# A nanobody against a bacterial metallopeptidase domain

A glutamate on one helix of the target, a bacterial metallopeptidase domain-containing protein, meets both the framework and CDR2 of the starting nanobody.

Target sequence: MAPPVDPPAFVNIGGKRIPVVVVDAMPGRLAEYDPEKRKIKILRELLQDKQVFRDTLVHEVIHCALDLAGISFNTSGVLSEKIEEQVVTAVETLAAPAIIRVWRI

Starting nanobody: DVQLVESGGGLVQPGGSLRLSCAASGDVSSIKGMGWYRQAPGKQRELVATIFRNGNTDYADSVKGRFTISRDNAKNTVYLQMNSLRPEDTAVYYCNAIVWDPSYGYQQYWGQGTLVTVSS

A model of the two together, with the target as the first chain:
């Protein structure tokens, strides 16, 4: 049985300290990025699986990056909500593993 | 897609026990975790227990020590053993699965729910 994840208290994104807040309940979502408060909320149960936790956190980090860049549907409307979710999912699932491998060179 | 079918709900007296079952079918290889949520009238749906593929579990504080989640990997089925039931455990219990989707990332799938009533 693997130990639960010890979550970071924050992640640094674009030079900003973005809090990672573990919550006991969140309707309809495993995690979310709150652009008004600039924090990430993530369900406590995800701490039980390192891969699920990491991938879910990456998803929200990408949402935060789009918000900080001023192109999120919440900030400028450059991206629609649907398109933003597709972009985030594509980066998370297709690009992130490759970026990590490249970075280790 | 993943389909979830719950069974085992019913009427039980306080102090009694029930065992819920949830069988998963479809793209079961993509399931990373399964568990149970519940929703009482007028309340939001809340986590009861979850078990991940690695065997790790999480429980709501209100059920720790009384409820036990377990898994039969060969049958893609999870069980919730509910002991020392109380009237406040009365709710519709929903099976839940955390599923990897290559196009949408991690998604939650839900069963239809099974009613548990704890009443004298």
């Amino acid at each position: 049985m693997a130990p639960p994840v010890d979550p970071p208290a924050f992640v640094n994104i674009g030079g900003k300290r973005i809090p990672v807040v573990v919550v006991d309940a969140m309707p309809g979502r495993l995690a979310e990025y709150d652009p008004e408060k600039r924090k990430i909320k993530i369900l406590r149960e995800l701490l039980q699986d390192k891969q699920v936790f990491r991938d879910t956190l990456v998803h929200e980090v990408i949402h935060c990056a789009l918000d900080l860049a001023g192109i999120s549907f919440n900030t400028s409307g450059v991206l629609s909500e649907k398109i933003e979710e597709q972009v985030v999912t594509a980066v998370e699932t297709l690009a992130a593993p490759a970026i990590i491998r490249v970075w280790r060179i | 897609d993943v389909q979830l079918v719950e069974s085992g709900g019913g009427l039980v007296q306080p102090g009694g026990s029930l065992r819920l079952s949830c069988a998963a079918s479809g793209d079961v290889s993509s399931i990373k975790g399964m568990g149970w949520y519940r929703q009482a009238p007028g309340k939001q749906r809340e986590l009861v227990a979850t078990i991940f593929r690695n065997g790790n579990t999480d429980y709501a504080d209100s059920v720790k020590g009384r409820f036990t989640i377990s898994r039969d990997n060969a049958k893609n089925t999870v069980y919730l053993q509910m002991n020392s039931l109380r009237p406040e455990d009365t709710a519709v219990y929903y099976c839940n699965a955390i599923v990897w989707d290559p196009s949408y990332g991690y998604q939650q799938y839900w069963g239809q729910g099974t009613l548990v009533t704890v009443s004298s």

Numbering runs sequentially along each chain, without an antibody scheme. That glutamate is target E45, and all changes are in the binder. Every structure and outcome here comes from computation, not experiment.

## Design 1

Is the F52Y/Y104R/G105S variant predicted to bind worse than the starting nanobody?

Yes, far worse, with no reliable pose. Binder F52 originally lies against target E45, L46, Q48 and D49, while Y104 and G105 only graze the surface. An added hydroxyl may crowd that patch, but no change is isolated.

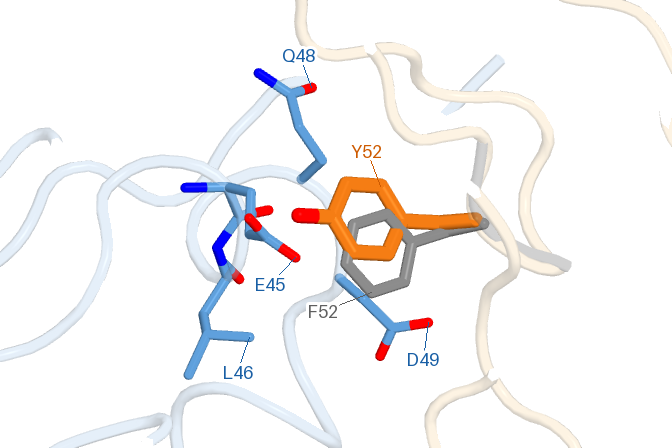
F52Y overlaid on the earlier pose, with the old side chain gray, the new one orange, and target E45, L46, Q48 and D49 blue. Each close-up shows one of several predicted models, with close polar atoms joined by dashes; some don't hold up in repeat predictions, and the text doesn't count them.

## Design 2

Is the N56L variant predicted to be the better binder?

No, far worse. In CDR2, N56 hydrogen-bonds to the backbones of target A2 and Q48 and to Q48's side chain. Leucine's side chain cannot, which probably explains why the model finds no dependable placement.

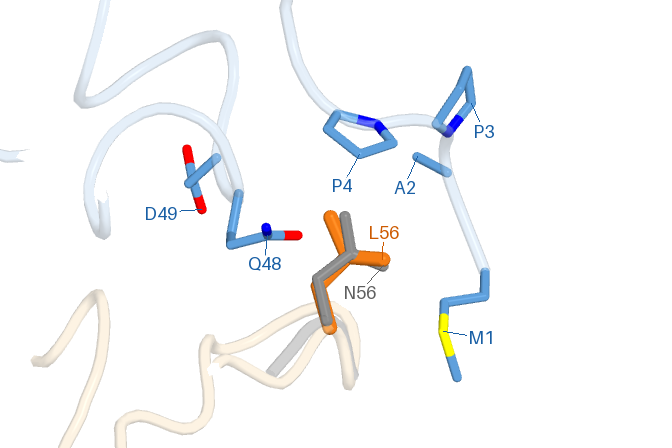
N56L overlaid on the earlier pose, near target A2 and Q48.

## Design 3

What happens to binding when the nanobody carries D58K/I98Y/Q108W?

Predicted binding deteriorates sharply, and the pose becomes uncertain. Binder D58 originally forms a salt bridge with target R44, while I98 and Q108 rest on target L30. Charge repulsion, crowding by larger rings, or both could be responsible.

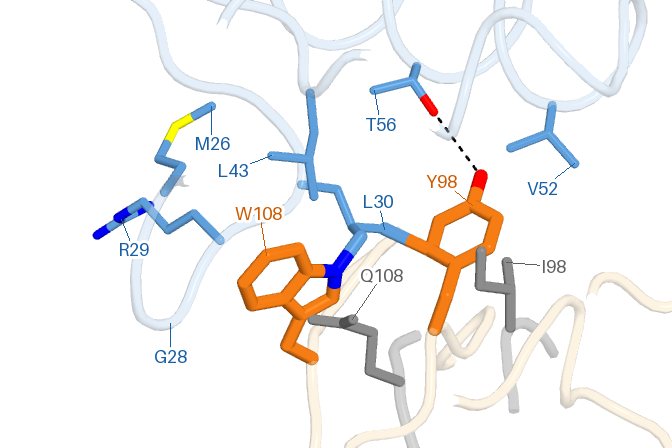
Q108W and I98Y near target L30, L43 and V52.

## Design 4

Imagine changing only T57N/D58L/Y106F. How would affinity compare?

Predicted affinity is much lower, with no trustworthy pose. The changes remove the charge that pairs with target R44 and the hydroxyl that bonds to target D55, and alter a residue brushing target Q48. Their effects cannot be separated.

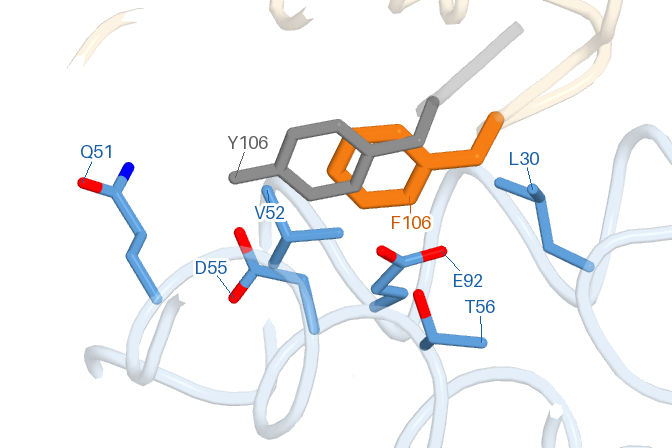
Y106F near target V52 and D55.

## Design 5

Does N56K/Y106H/Q108I do anything to binding?

Yes, it greatly weakens predicted binding and leaves the placement unresolved. Losing N56's hydrogen bonds may suffice, as design 2 suggests, though the side chains lying on target V52, D55 and L30 also change.

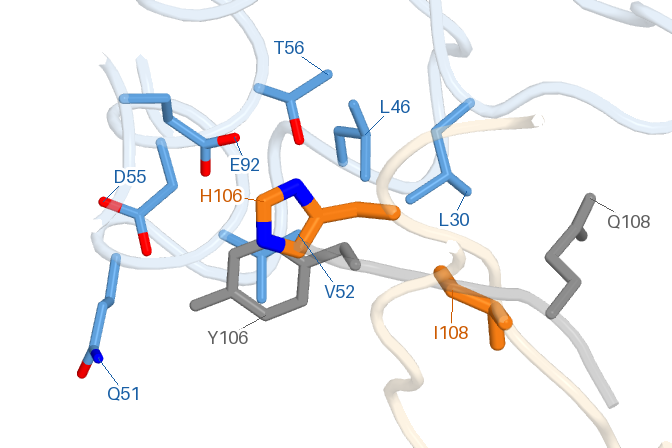
Y106H and Q108I near target L30, V52 and D55.

## Design 6

Would K32Y/G105H/Y106L bind better or worse than the best design so far?

Far worse, by prediction, with no convincing pose. Binder K32, in CDR1, and Y106, in CDR3, originally meet target V52. Added bulk at 32 and 105 or the lost ring at 106 might spoil the fit.

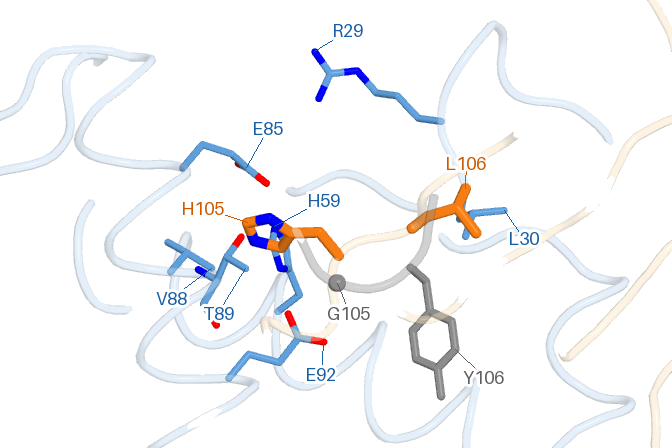
Y106L and G105H overlaid on the earlier pose, near target L30, H59 and T89.

## Design 7

Is the I98M variant expected to bind worse?

Yes, far worse, and it cannot be reliably placed. In CDR3, I98 sits against target L30. Methionine is also hydrophobic, so isoleucine's compact, branched shape may be what matters.

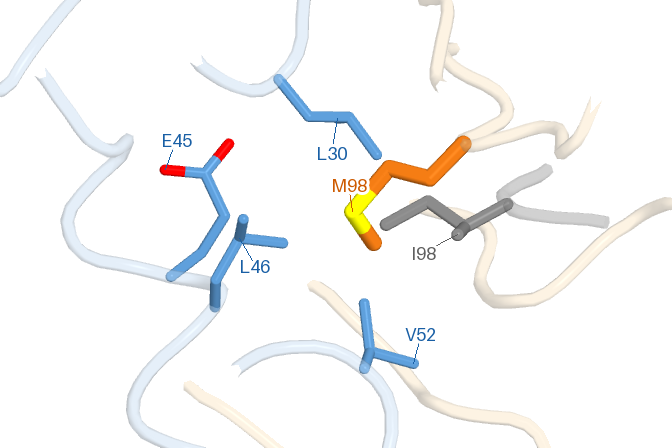
I98M near target L30, L46 and V52.

## Design 8

Is Y59L predicted to make a better binder?

No, a comparable one, so the starting nanobody remains the best design so far. Binder position 59 hydrogen-bonds to target R44 through its backbone, and leucine preserves that bond, which likely explains the tolerance.

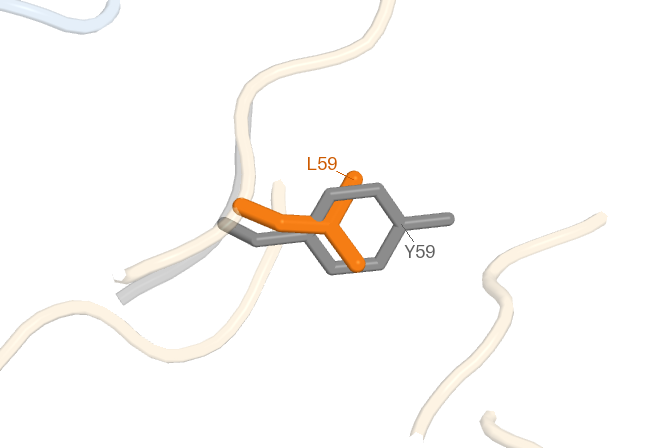
Y59L, with no target residue near enough to draw.

## Design 9

What happens to binding with D58Y/W100K/S103N?

Predicted binding improves, and all three changes carry forward. Binder Y58 gives up the salt bridge to target R44 and lies against R44 and E45. K100 trades tryptophan's packing on target T93 for salt bridges with target D55 and E92, while position 103 still only skims target T89.

Binder T50 switches from packing to hydrogen bonding with target E45, and Y59 loses its backbone bond. A positive charge plausibly suits the acidic patch, but the gain belongs to the set.

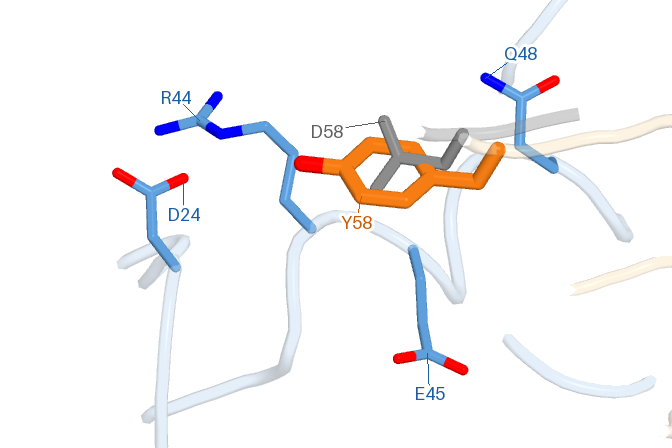
D58Y near target R44, E45 and Q48.

## Design 10

Imagine the best design so far with only K32H added. How would affinity compare?

Predicted affinity is roughly unchanged, and K32 stays. Histidine rests on target V52 as lysine does, suggesting that this contact needs no full positive charge.

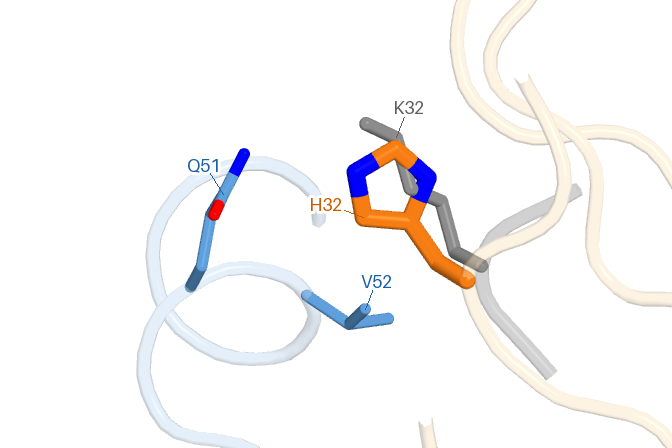
K32H near target Q51 and V52.

## Design 11

Does F52L/Y58P/Y106F affect binding at all?

Yes, modelled binding weakens greatly, with no settled pose. CDR2 loses the rings lying against target E45, and proline may distort its backbone. The hydroxyl at binder 106 also goes, so the cause remains open.

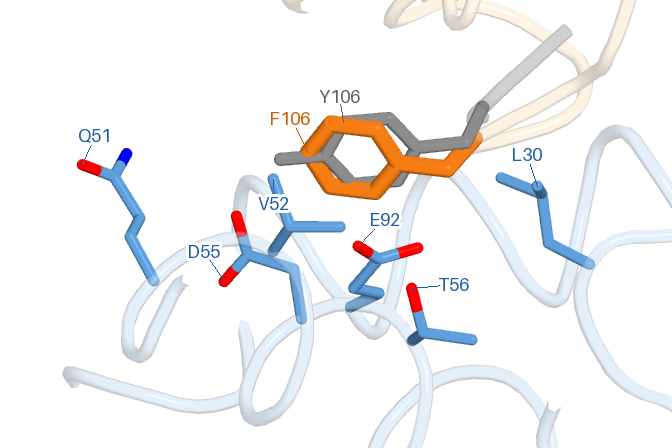
Y106F near target Q51, V52 and D55.

## Design 12

Would Y58F/Y104L/G105P bind better or worse?

Neither: the prediction is about the same, and nothing is kept. Binder F58 lies against target R44, E45 and Q48, hinting that the hydroxyl is dispensable, and L104 stays peripheral. P105 gains packing on target H59 and T89, perhaps offset by K100 losing its bridge to target D55.

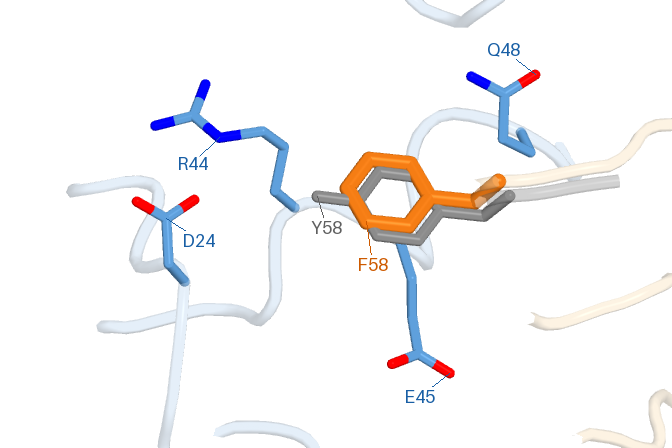
Y58F near target R44, E45 and Q48.

## Design 13

Is G55V/G105N/Q108L expected to bind worse than the best design so far?

Yes, far worse, although binder N105 gains a hydrogen bond to target T89 and L108 still meets target L30. In CDR2, T50 trades its bond to target E45 for packing, F52 leaves target L46, and N54 loses its bond to target Q48. Valine in place of flexible G55 may strain this loop, though it is not tested alone.

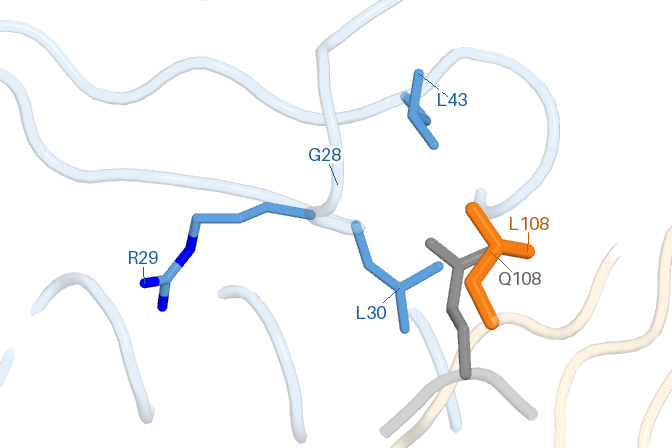
Q108L near target L30 and L43.

## Design 14

Is K32H/G105P/Y106F predicted to be the better binder?

Yes, and the three changes are kept. Binder P105 settles on target H59 and T89. F106 loses the hydrogen bond to target D55 but lies across Q51, V52 and D55. Binder I98 gains contact with target V52 as H32 eases away from it.

Better nonpolar packing may outweigh the losses, which include F52's contact with target L46 and K100's bridge to target D55. No single change can claim the improvement.

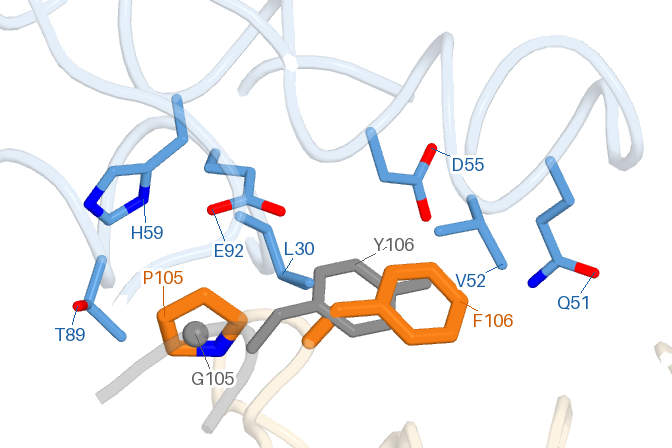
Y106F and G105P near target V52, D55, H59 and T89.

## Design 15

What happens to binding when the nanobody carries F52L/N54T/N103L?

It deteriorates severely in the model, leaving no credible pose. Binder N103 is peripheral, so likelier causes are losing F52's ring against target E45, Q48 and D49, or N54's bond to the Q48 backbone.

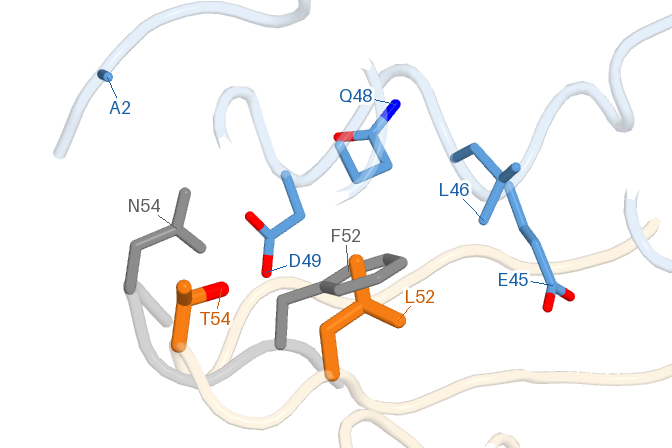
F52L and N54T near target E45, Q48 and D49.

## Design 16

Suppose only N103R is added. How would affinity compare?

Expected affinity is comparable, so N103 stays. The arginine merely brushes target T89 and T93. Binder K100 gains salt bridges with target D55 and E92, and the contacts do not explain why no benefit follows.

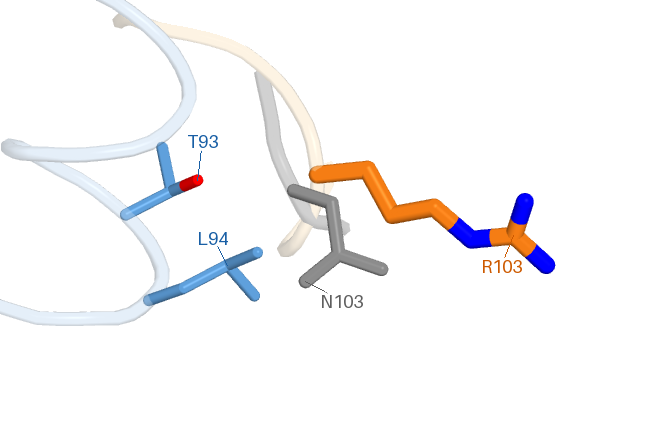
N103R near target T93 and L94.

## Design 17

Does Q108R do anything to binding?

Yes, it strengthens predicted binding and carries forward. This CDR3 arginine keeps the packing on target L30 and adds a salt bridge to target E45, probably the source of the gain.

Elsewhere, binder H32 and T50 gain packing on target V52 and E45 respectively, K100 pairs with target E92, and I98 leaves target L30.

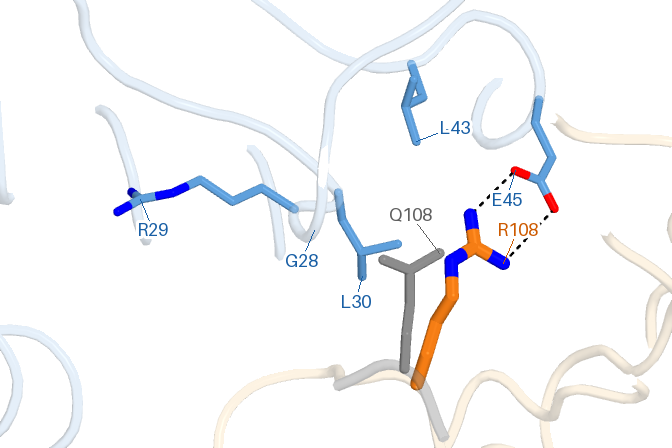
Q108R near target L30 and E45.

## Design 18

Would N54R/G55E/F106Y bind better or worse than the best design so far?

Worse, by prediction. Binder R54 loses the bond to target Q48's backbone and finds no lasting partner, E55 only grazes target M1, and I98 leaves target V52. New hydrogen bonds from Y106 to target D55 and from K100 to target T93 apparently fail to compensate.

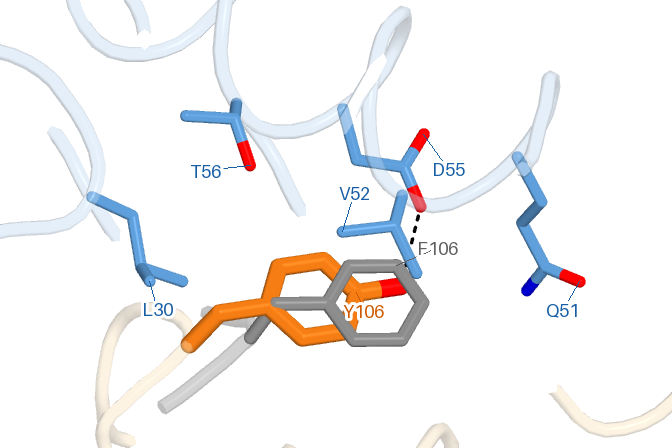
F106Y near target L30, V52 and D55.

## Design 19

Is the P105G variant predicted to bind worse?

No, it is about equivalent, and P105 stays. Glycine gives up packing on target H59 and T89, while binder I98 and F106 lose target V52 and Q51 respectively. New contacts from N103's backbone to target T89 and from Y104 to target E85 may compensate.

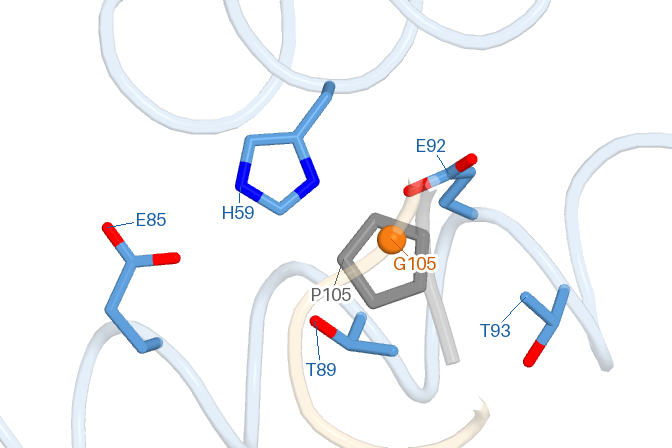
P105G near target H59, T89 and E92.

## What this target wants

The best overall is design 17, predicted to bind far better than the start. It carries K32H/D58Y/W100K/S103N/G105P/Y106F/Q108R.

Final sequence: DVQLVESGGGLVQPGGSLRLSCAASGDVSSIHGMGWYRQAPGKQRELVATIFRNGNTYYADSVKGRFTISRDNAKNTVYLQMNSLRPEDTAVYYCNAIVKDPNYPFQRYWGQGTLVTVSS

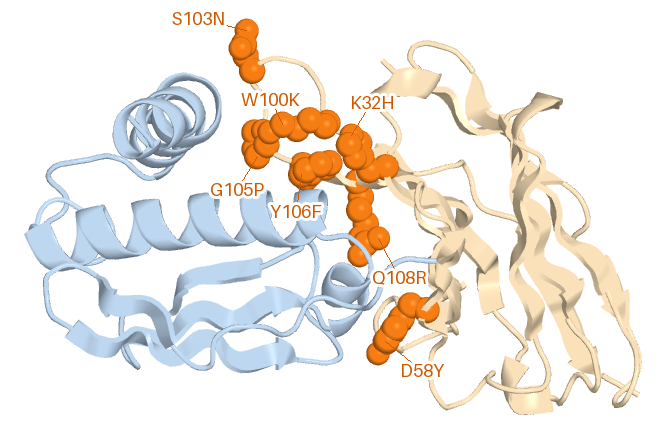
The final complex, with the target pale blue, the binder pale orange, and side chains that differ from the start as orange spheres.

In CDR2, the predictions favor T50 and aromatic rings at 52 and 58 around target E45, with asparagines at 54 and 56 bonding to the target's backbone. In CDR3, they favor isoleucine at 98 and phenylalanine at 106 against target V52, lysine at 100 beside target D55 and E92, and arginine at 108 spanning target L30 and E45. Single changes support N56, I98 and R108, while the rest is inferred from contacts and grouped changes.

Binder positions 32, 59, 103 and 105 tolerate the single changes tried. The predictions argue against leucine at 56 and methionine at 98 and, less certainly, against replacing F52, N54 or G55, or putting lysine, leucine or proline at 58.